An arginine stood midway along one helix of the target, a carrier domain-containing protein from Streptomyces, offering a partner both a charged tip and a long, greasy stem. Facing it was an 81-residue minibinder. Every structure and binding effect described here was computed, not measured.

The target read: MPGRTPSSPSETPSADATPAGQQLARLCELFGQSLGTPCGPRDSLFDLGGDSLTVTRLISSVHRELAAELTFQDVIDHPSPHELAQLVGGAGRPPGDSP

The starting binder read: MSLEEALERLARKAIDYVERGRGPYNAVMRALGDYIDALEEEGEGPFSPERLLEEMRRRLDEERYEKARRGALEVIRAIMR

Backbone model:
């Protein structure tokens, strides 16, 4: 029975392949929590009824959950989860990120 | 973070901002966001600047209250324009 290797025991970190995709999904969740309504990756938080208090909550939650420091201007300039994910992750897109 | 903790942090960050003549504006803004979230989590919302200032006044002596008020209102006014 050689060659059988235990994969991913429970002590291994989360198994999914793309940290960038996980970060984007997390950002969508944080946007939705701050807005009180679901937010897709390309939705502007302002088009969904967000205001400056929504932005303030989002900035705090991104810092708390993702350890990223955003300014108010960052969110004004990048008001969707997709745009902010690129900013928060730097150039952290995976190599196979073509659609 | 509890509502009491978030309020105390916000007051401290607002005072530091005023006393140092600088400090990250973003630290006060983030503490404000945490306070707003704590209000929501404890069912005490919606956010009211008047309520925040009353709670700070109850907890701080007059000198610290005036600094906390100035620091917090500077951020609140900027974000609510």

That arginine, Arg57, formed salt bridges with Asp37 and Glu40 on the binder's second helix, while binder Asp34 engaged target Ser60 and Arg64. Nonpolar binder residues covered target Leu53, Thr56, Ile59 and Phe72.

The first mutant combined two binder substitutions, p.Asn26Arg and p.Ile79Leu. Asn26, on helix 2, had grazed target Leu70 and Thr71; Ile79, on helix 4, had rested against target Thr56 and Phe72, with a backbone hydrogen bond to Ser52. Predicted affinity stood below that of the running best, the starting design. No reliable binding pose emerged, and neither substitution could be blamed individually.

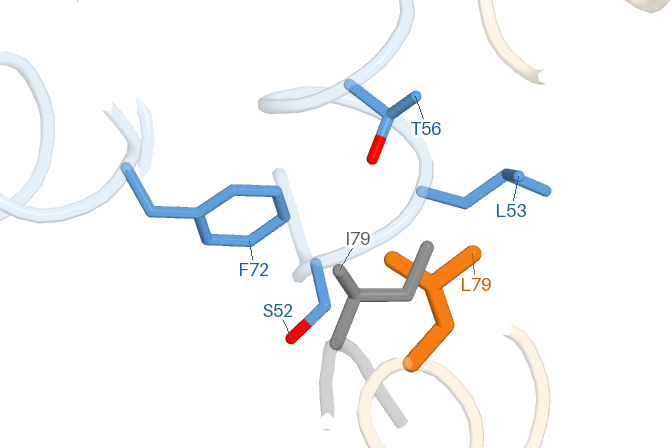
Binder p.Ile79Leu, old side chain gray and new orange, with target Ser52, Leu53, Thr56 and Phe72 in blue. Each close-up shows one of several predicted models, with close polar atoms joined by dashes; the description keeps to bonds found in a majority of the models.

Next, p.Asn26Tyr alone replaced that asparagine beside target Leu70 and Thr71. The binder was predicted to bind more weakly. Its placement became uncertain, perhaps because this target loop left little room for a bulky neighbour.

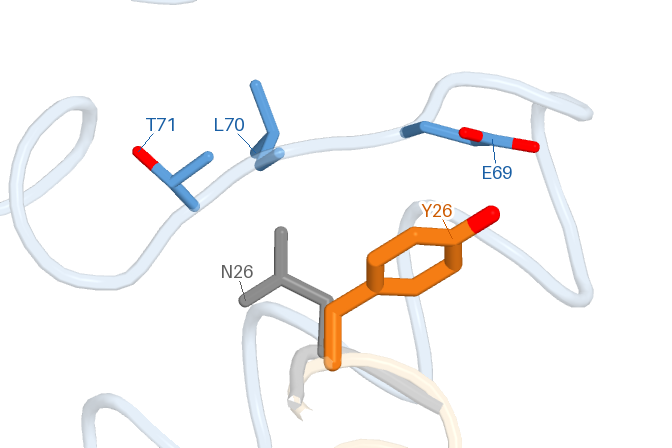
Binder p.Asn26Tyr, overlaid on the earlier pose, with target Glu69, Leu70 and Thr71.

Further along helix 2, p.Ile36Leu changed a residue lying against target Leu53 and Arg57. This mutant was expected to be far better able to bind, and became the running best. Leucine kept those contacts and also reached target Thr56. Since the two side chains are isomers, a better fit in shape was the likely reason.

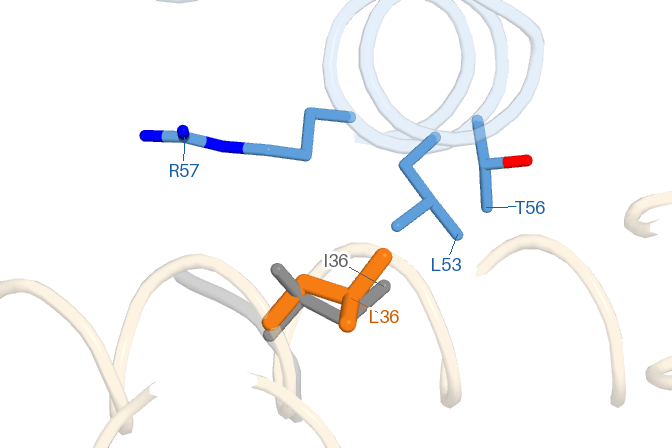
Binder p.Ile36Leu with target Leu53, Thr56 and Arg57.

With p.Arg30Lys, helix 2 lost an arginine that had leaned on target Ser60 and His63, with a backbone hydrogen bond to Ser60. Computed affinity decreased sharply against the running best. The model found no convincing pose, suggesting that positive charge alone could not replace arginine's reach or flat guanidinium group.

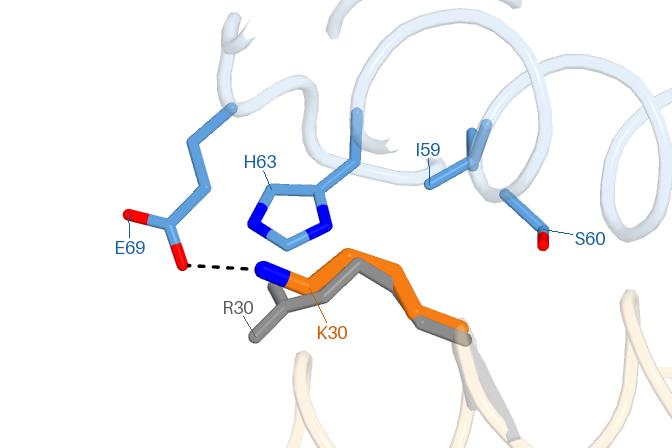
Binder p.Arg30Lys with target Ile59, Ser60, His63 and Glu69.

Then came p.Tyr25Met on helix 2 and p.Glu62Pro on helix 4, both at positions lacking steady target contact. According to the model, the pair likely enhanced binding, and both were carried forward. Neither new residue engaged the target, so contacts did not explain the gain.

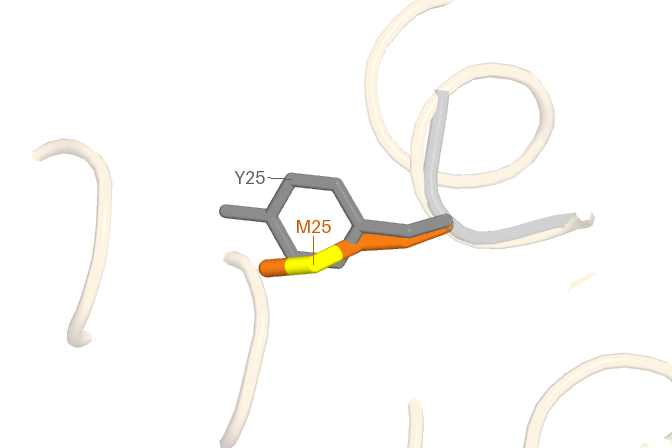
Binder p.Tyr25Met, with no target residue near enough to draw.

In that background, p.Leu36Ile removed the leucine nestled against target Leu53, Thr56 and Arg57. The prediction classed it as strongly affinity-lowering. Isoleucine held only Arg57, although binder Arg30 picked up target Ile59. The reversal supported the idea that leucine fitted this patch better than its isomer.

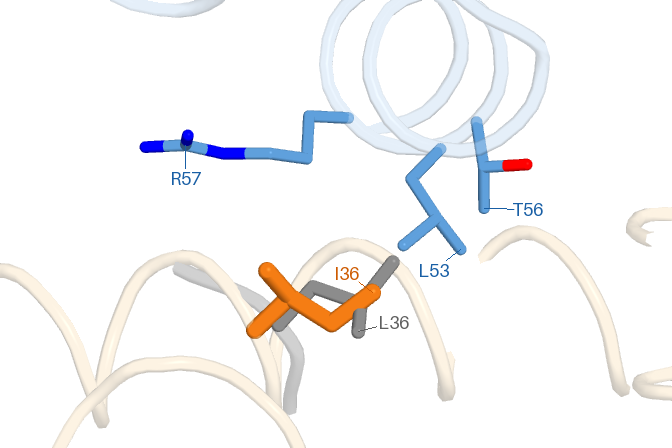
Binder p.Leu36Ile with target Leu53, Thr56 and Arg57.

Another helix 2 mutant paired p.Gly33Glu with p.Glu40Leu. Gly33 had skimmed target Thr56, Arg57 and Ser60, while Glu40 had lain against Arg57. Modelled affinity stood far below that of the running best. No dependable pose remained. Glutamate may have crowded the target helix where glycine had left room, though losing Glu40 could also have mattered.

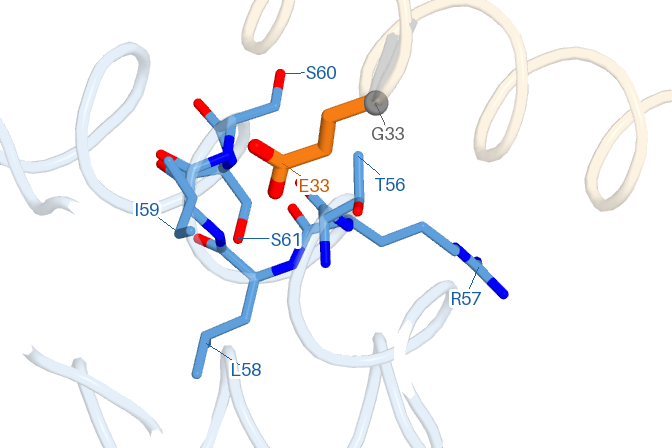
Binder p.Gly33Glu, overlaid on the earlier pose, with target residues Thr56 through Ser61.

The substitutions p.Ala14Ser, on helix 1, and p.Pro24Lys, in a loop, replaced residues with no lasting target contact. Afterwards, the binder was predicted to bind much more weakly. It could not be docked with confidence. Contacts offered no explanation, although removing a proline might have loosened the loop preceding helix 2.

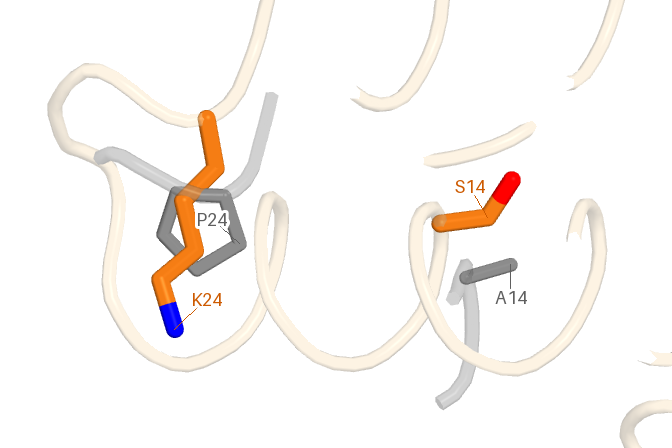
Binder p.Pro24Lys and p.Ala14Ser, with no target residue close enough to show.

Next, p.Arg9Asn on helix 1 accompanied p.Leu73Met on helix 4; neither original residue had consistently touched the target. The pair was expected to leave the binder far less able to bind. The complex became uncertain, possibly through an effect on the binder's own fold, since no lost side-chain contact accounted for it.

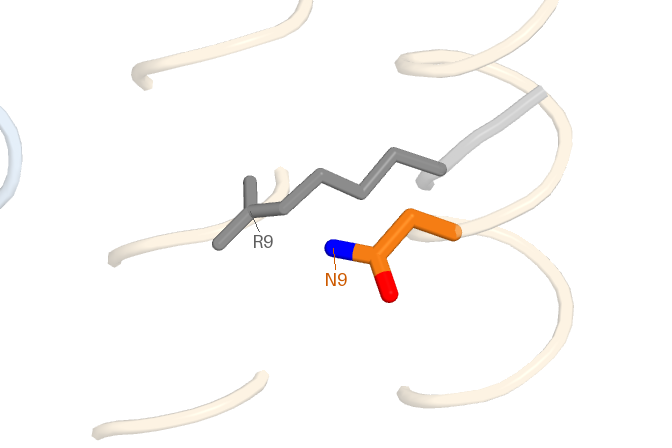
Binder p.Arg9Asn, with no target residue within drawing range.

The loop substitution p.Arg22Pro came with p.Met29Ala on helix 2. Arg22 had no steady target partner, whereas Met29 had pressed against target Ile59 and Phe72. Relative to the running best, computed affinity fell steeply. Pro22 stayed unengaged and Ala29 merely brushed target Thr56. At target Arg57, binder Glu40 gained a salt bridge while Asp37 lost its packing. Proline's backbone constraint, the smaller residue 29, or their combination could have been responsible.

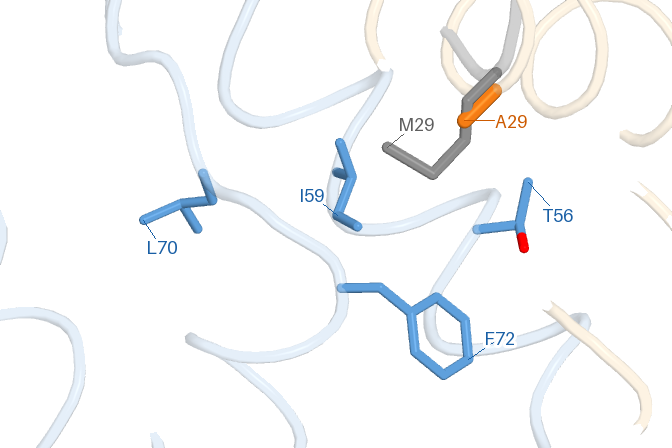
Binder p.Met29Ala with target Thr56, Ile59, Leu70 and Phe72.

That loop position changed again in p.Arg22Phe, alongside p.Arg30Leu. Besides contacting target Ser60 and His63, Arg30 had by now formed a salt bridge with target Glu69. From what the model said, this likely diminished binding. Phe22 found no stable partner. Leu30 kept the backbone hydrogen bond to Ser60 and lay against target Ile59, Ser60 and His63, but could not pair with Glu69, a plausible cost.

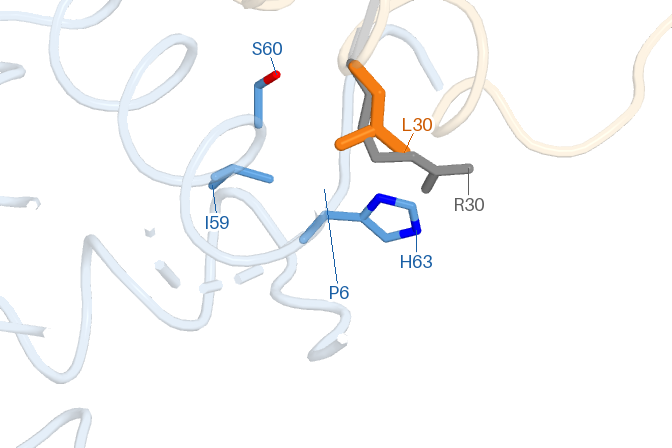
Binder p.Arg30Leu, with the old binder overlaid on the new pose, and target Pro6, Ile59, Ser60 and His63.

Two familiar substitutions then met: p.Ala14Ser, away from the interface, and p.Met29Ala, removing the methionine against target Ile59 and Phe72. The prediction marked this mutant as strongly affinity-enhancing, and it became the running best. Ser14 made no steady target contact, and Ala29 only grazed Thr56 and Ile59. However, binder Asn26 now hydrogen-bonded to the backbone of target Leu70 and Phe72 and rested on Thr71. Meanwhile, binder Arg30 lost its hydrogen bond to Ser60, Leu36 its packing against Thr56, and Asp37 its packing against Arg57. Perhaps helix 2 had settled closer to the target loop. Each substitution had fared badly with another partner, so neither earned the credit alone.

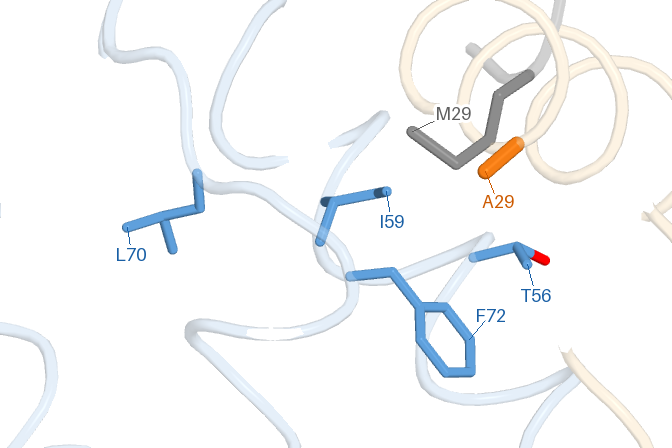
Binder p.Met29Ala with target Thr56, Ile59, Leu70 and Phe72.

On its own, p.Gly33Gln replaced the glycine lightly touching target Thr56, Arg57 and Ser60. Predicted affinity stood far below that of the running best. As with glutamate, no trustworthy pose appeared. Because glutamine is neutral, bulk seemed a likelier obstacle than charge.

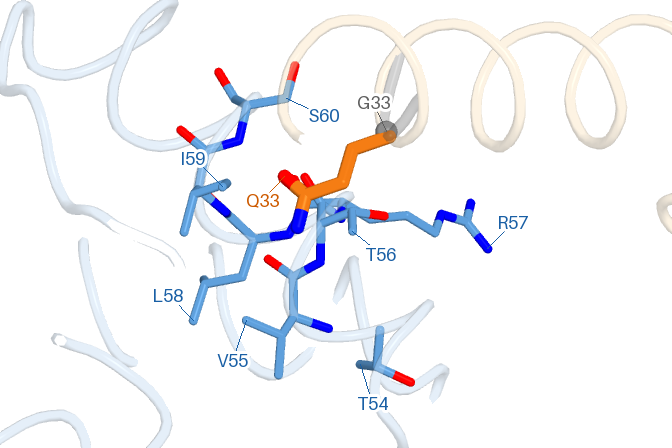
Binder p.Gly33Gln, overlaid on the earlier pose, with target residues Thr54 through Ser60.

Then p.Leu36Val and p.Asp37Glu altered the leucine against target Leu53 and Arg57 and the aspartate salt-bridged to Arg57. The binder was predicted to bind about as strongly as before, and the running best was kept. Val36 retained only Arg57, Glu37 just brushed target Arg57 and Arg64, and binder Ile79 stopped packing against target Ser52. These thinner contacts did not explain the level outcome.

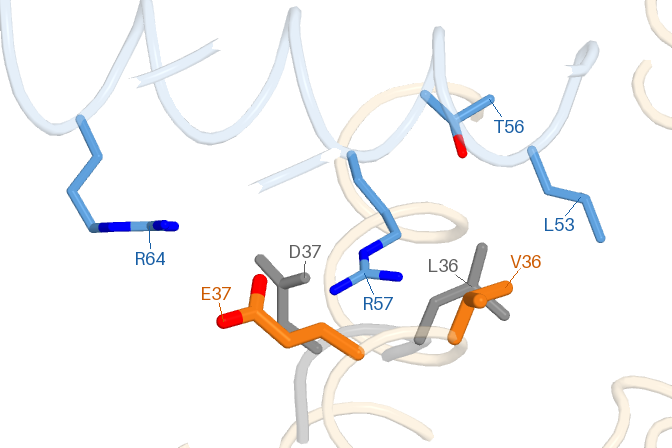
Binder p.Leu36Val and p.Asp37Glu with target Leu53, Thr56, Arg57 and Arg64.

With p.Leu32Thr and p.Leu36Gln, two helix 2 leucines turned polar. Leu32 had skimmed target Leu53 and Thr56, and Leu36 had covered Leu53 and Arg57. This mutant was expected to be far less able to bind. Thr32 kept the light contacts, and Gln36 kept the packing while adding hydrogen bonds to target Thr56 and the Leu53 backbone. Those bonds may not have repaid the cost of stripping water from polar groups, or threonine may have unsettled the helix.

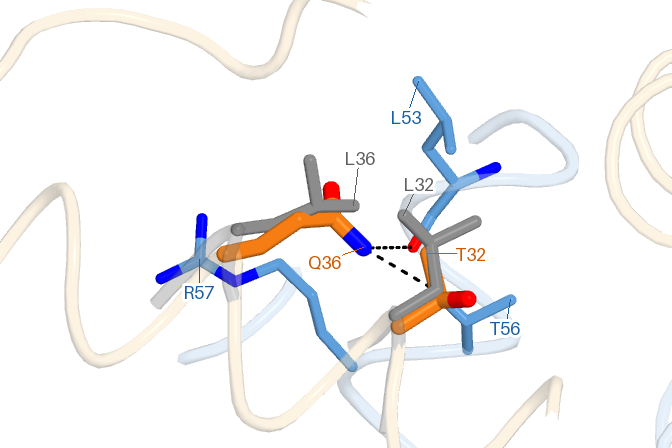
Binder p.Leu36Gln and p.Leu32Thr with target Leu53, Thr56 and Arg57.

The pair p.Arg30Asp and p.Asp34Arg exchanged charges along helix 2. Arg30 had lain against target Ile59, Ser60 and His63 and paired with Glu69; Asp34 had hydrogen-bonded to target Ser60 and paired with Arg64. Computed affinity decreased greatly from the running best. No credible pose was found, probably because each new residue would have faced a like charge.

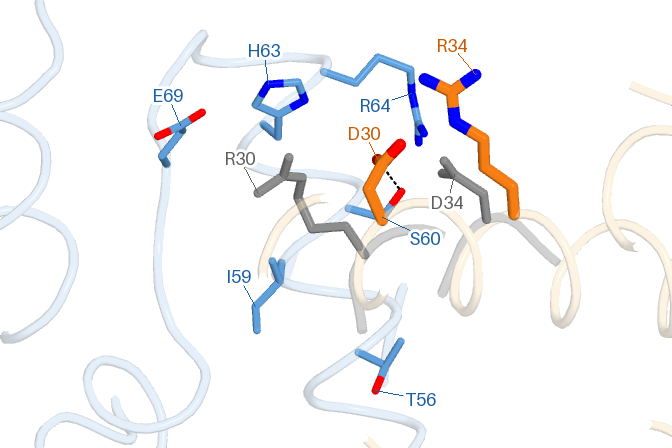
Binder p.Arg30Asp and p.Asp34Arg with target Thr56, Ile59, Ser60, His63, Arg64 and Glu69.

The overall best therefore carried p.Ala14Ser, p.Tyr25Met, p.Met29Ala, p.Ile36Leu and p.Glu62Pro. It had a confidently modelled interface and was predicted to bind far better than the starting design.

Its sequence read: MSLEEALERLARKSIDYVERGRGPMNAVARALGDYLDALEEEGEGPFSPERLLEEMRRRLDPERYEKARRGALEVIRAIMR

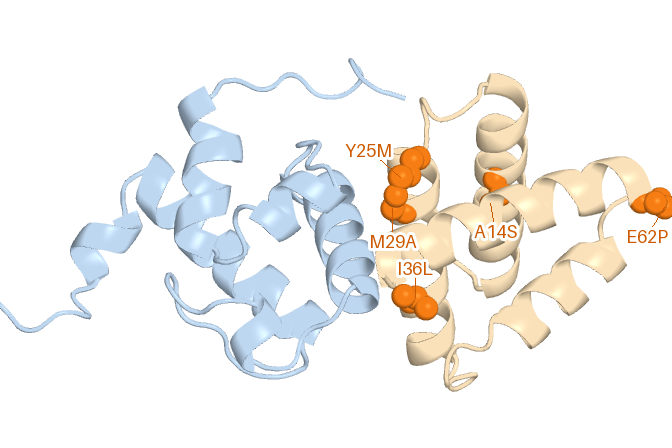
The final complex, target pale blue and binder pale orange, with side chains differing from the start as orange spheres.

So what did this target want? The predictions favored a binder helix with matching charges: Arg30 facing target Glu69, Asp34 facing Arg64, and Asp37 and Glu40 around Arg57. They favored Asn26 for hydrogen bonding to the target backbone, glycine at binder position 33 where the helices met, and leucine over isoleucine at 36 against target Leu53 and Arg57, although valine was tolerated alongside Glu37. From helix 4, nonpolar Ile79 covered target Ser52 and Phe72. Alanine at binder position 29 was favored with Ser14, but not with Pro22. The predictions argued against bulk at 26 or 33, replacing Arg30, swapping the charges at 30 and 34, and making 32 and 36 polar together.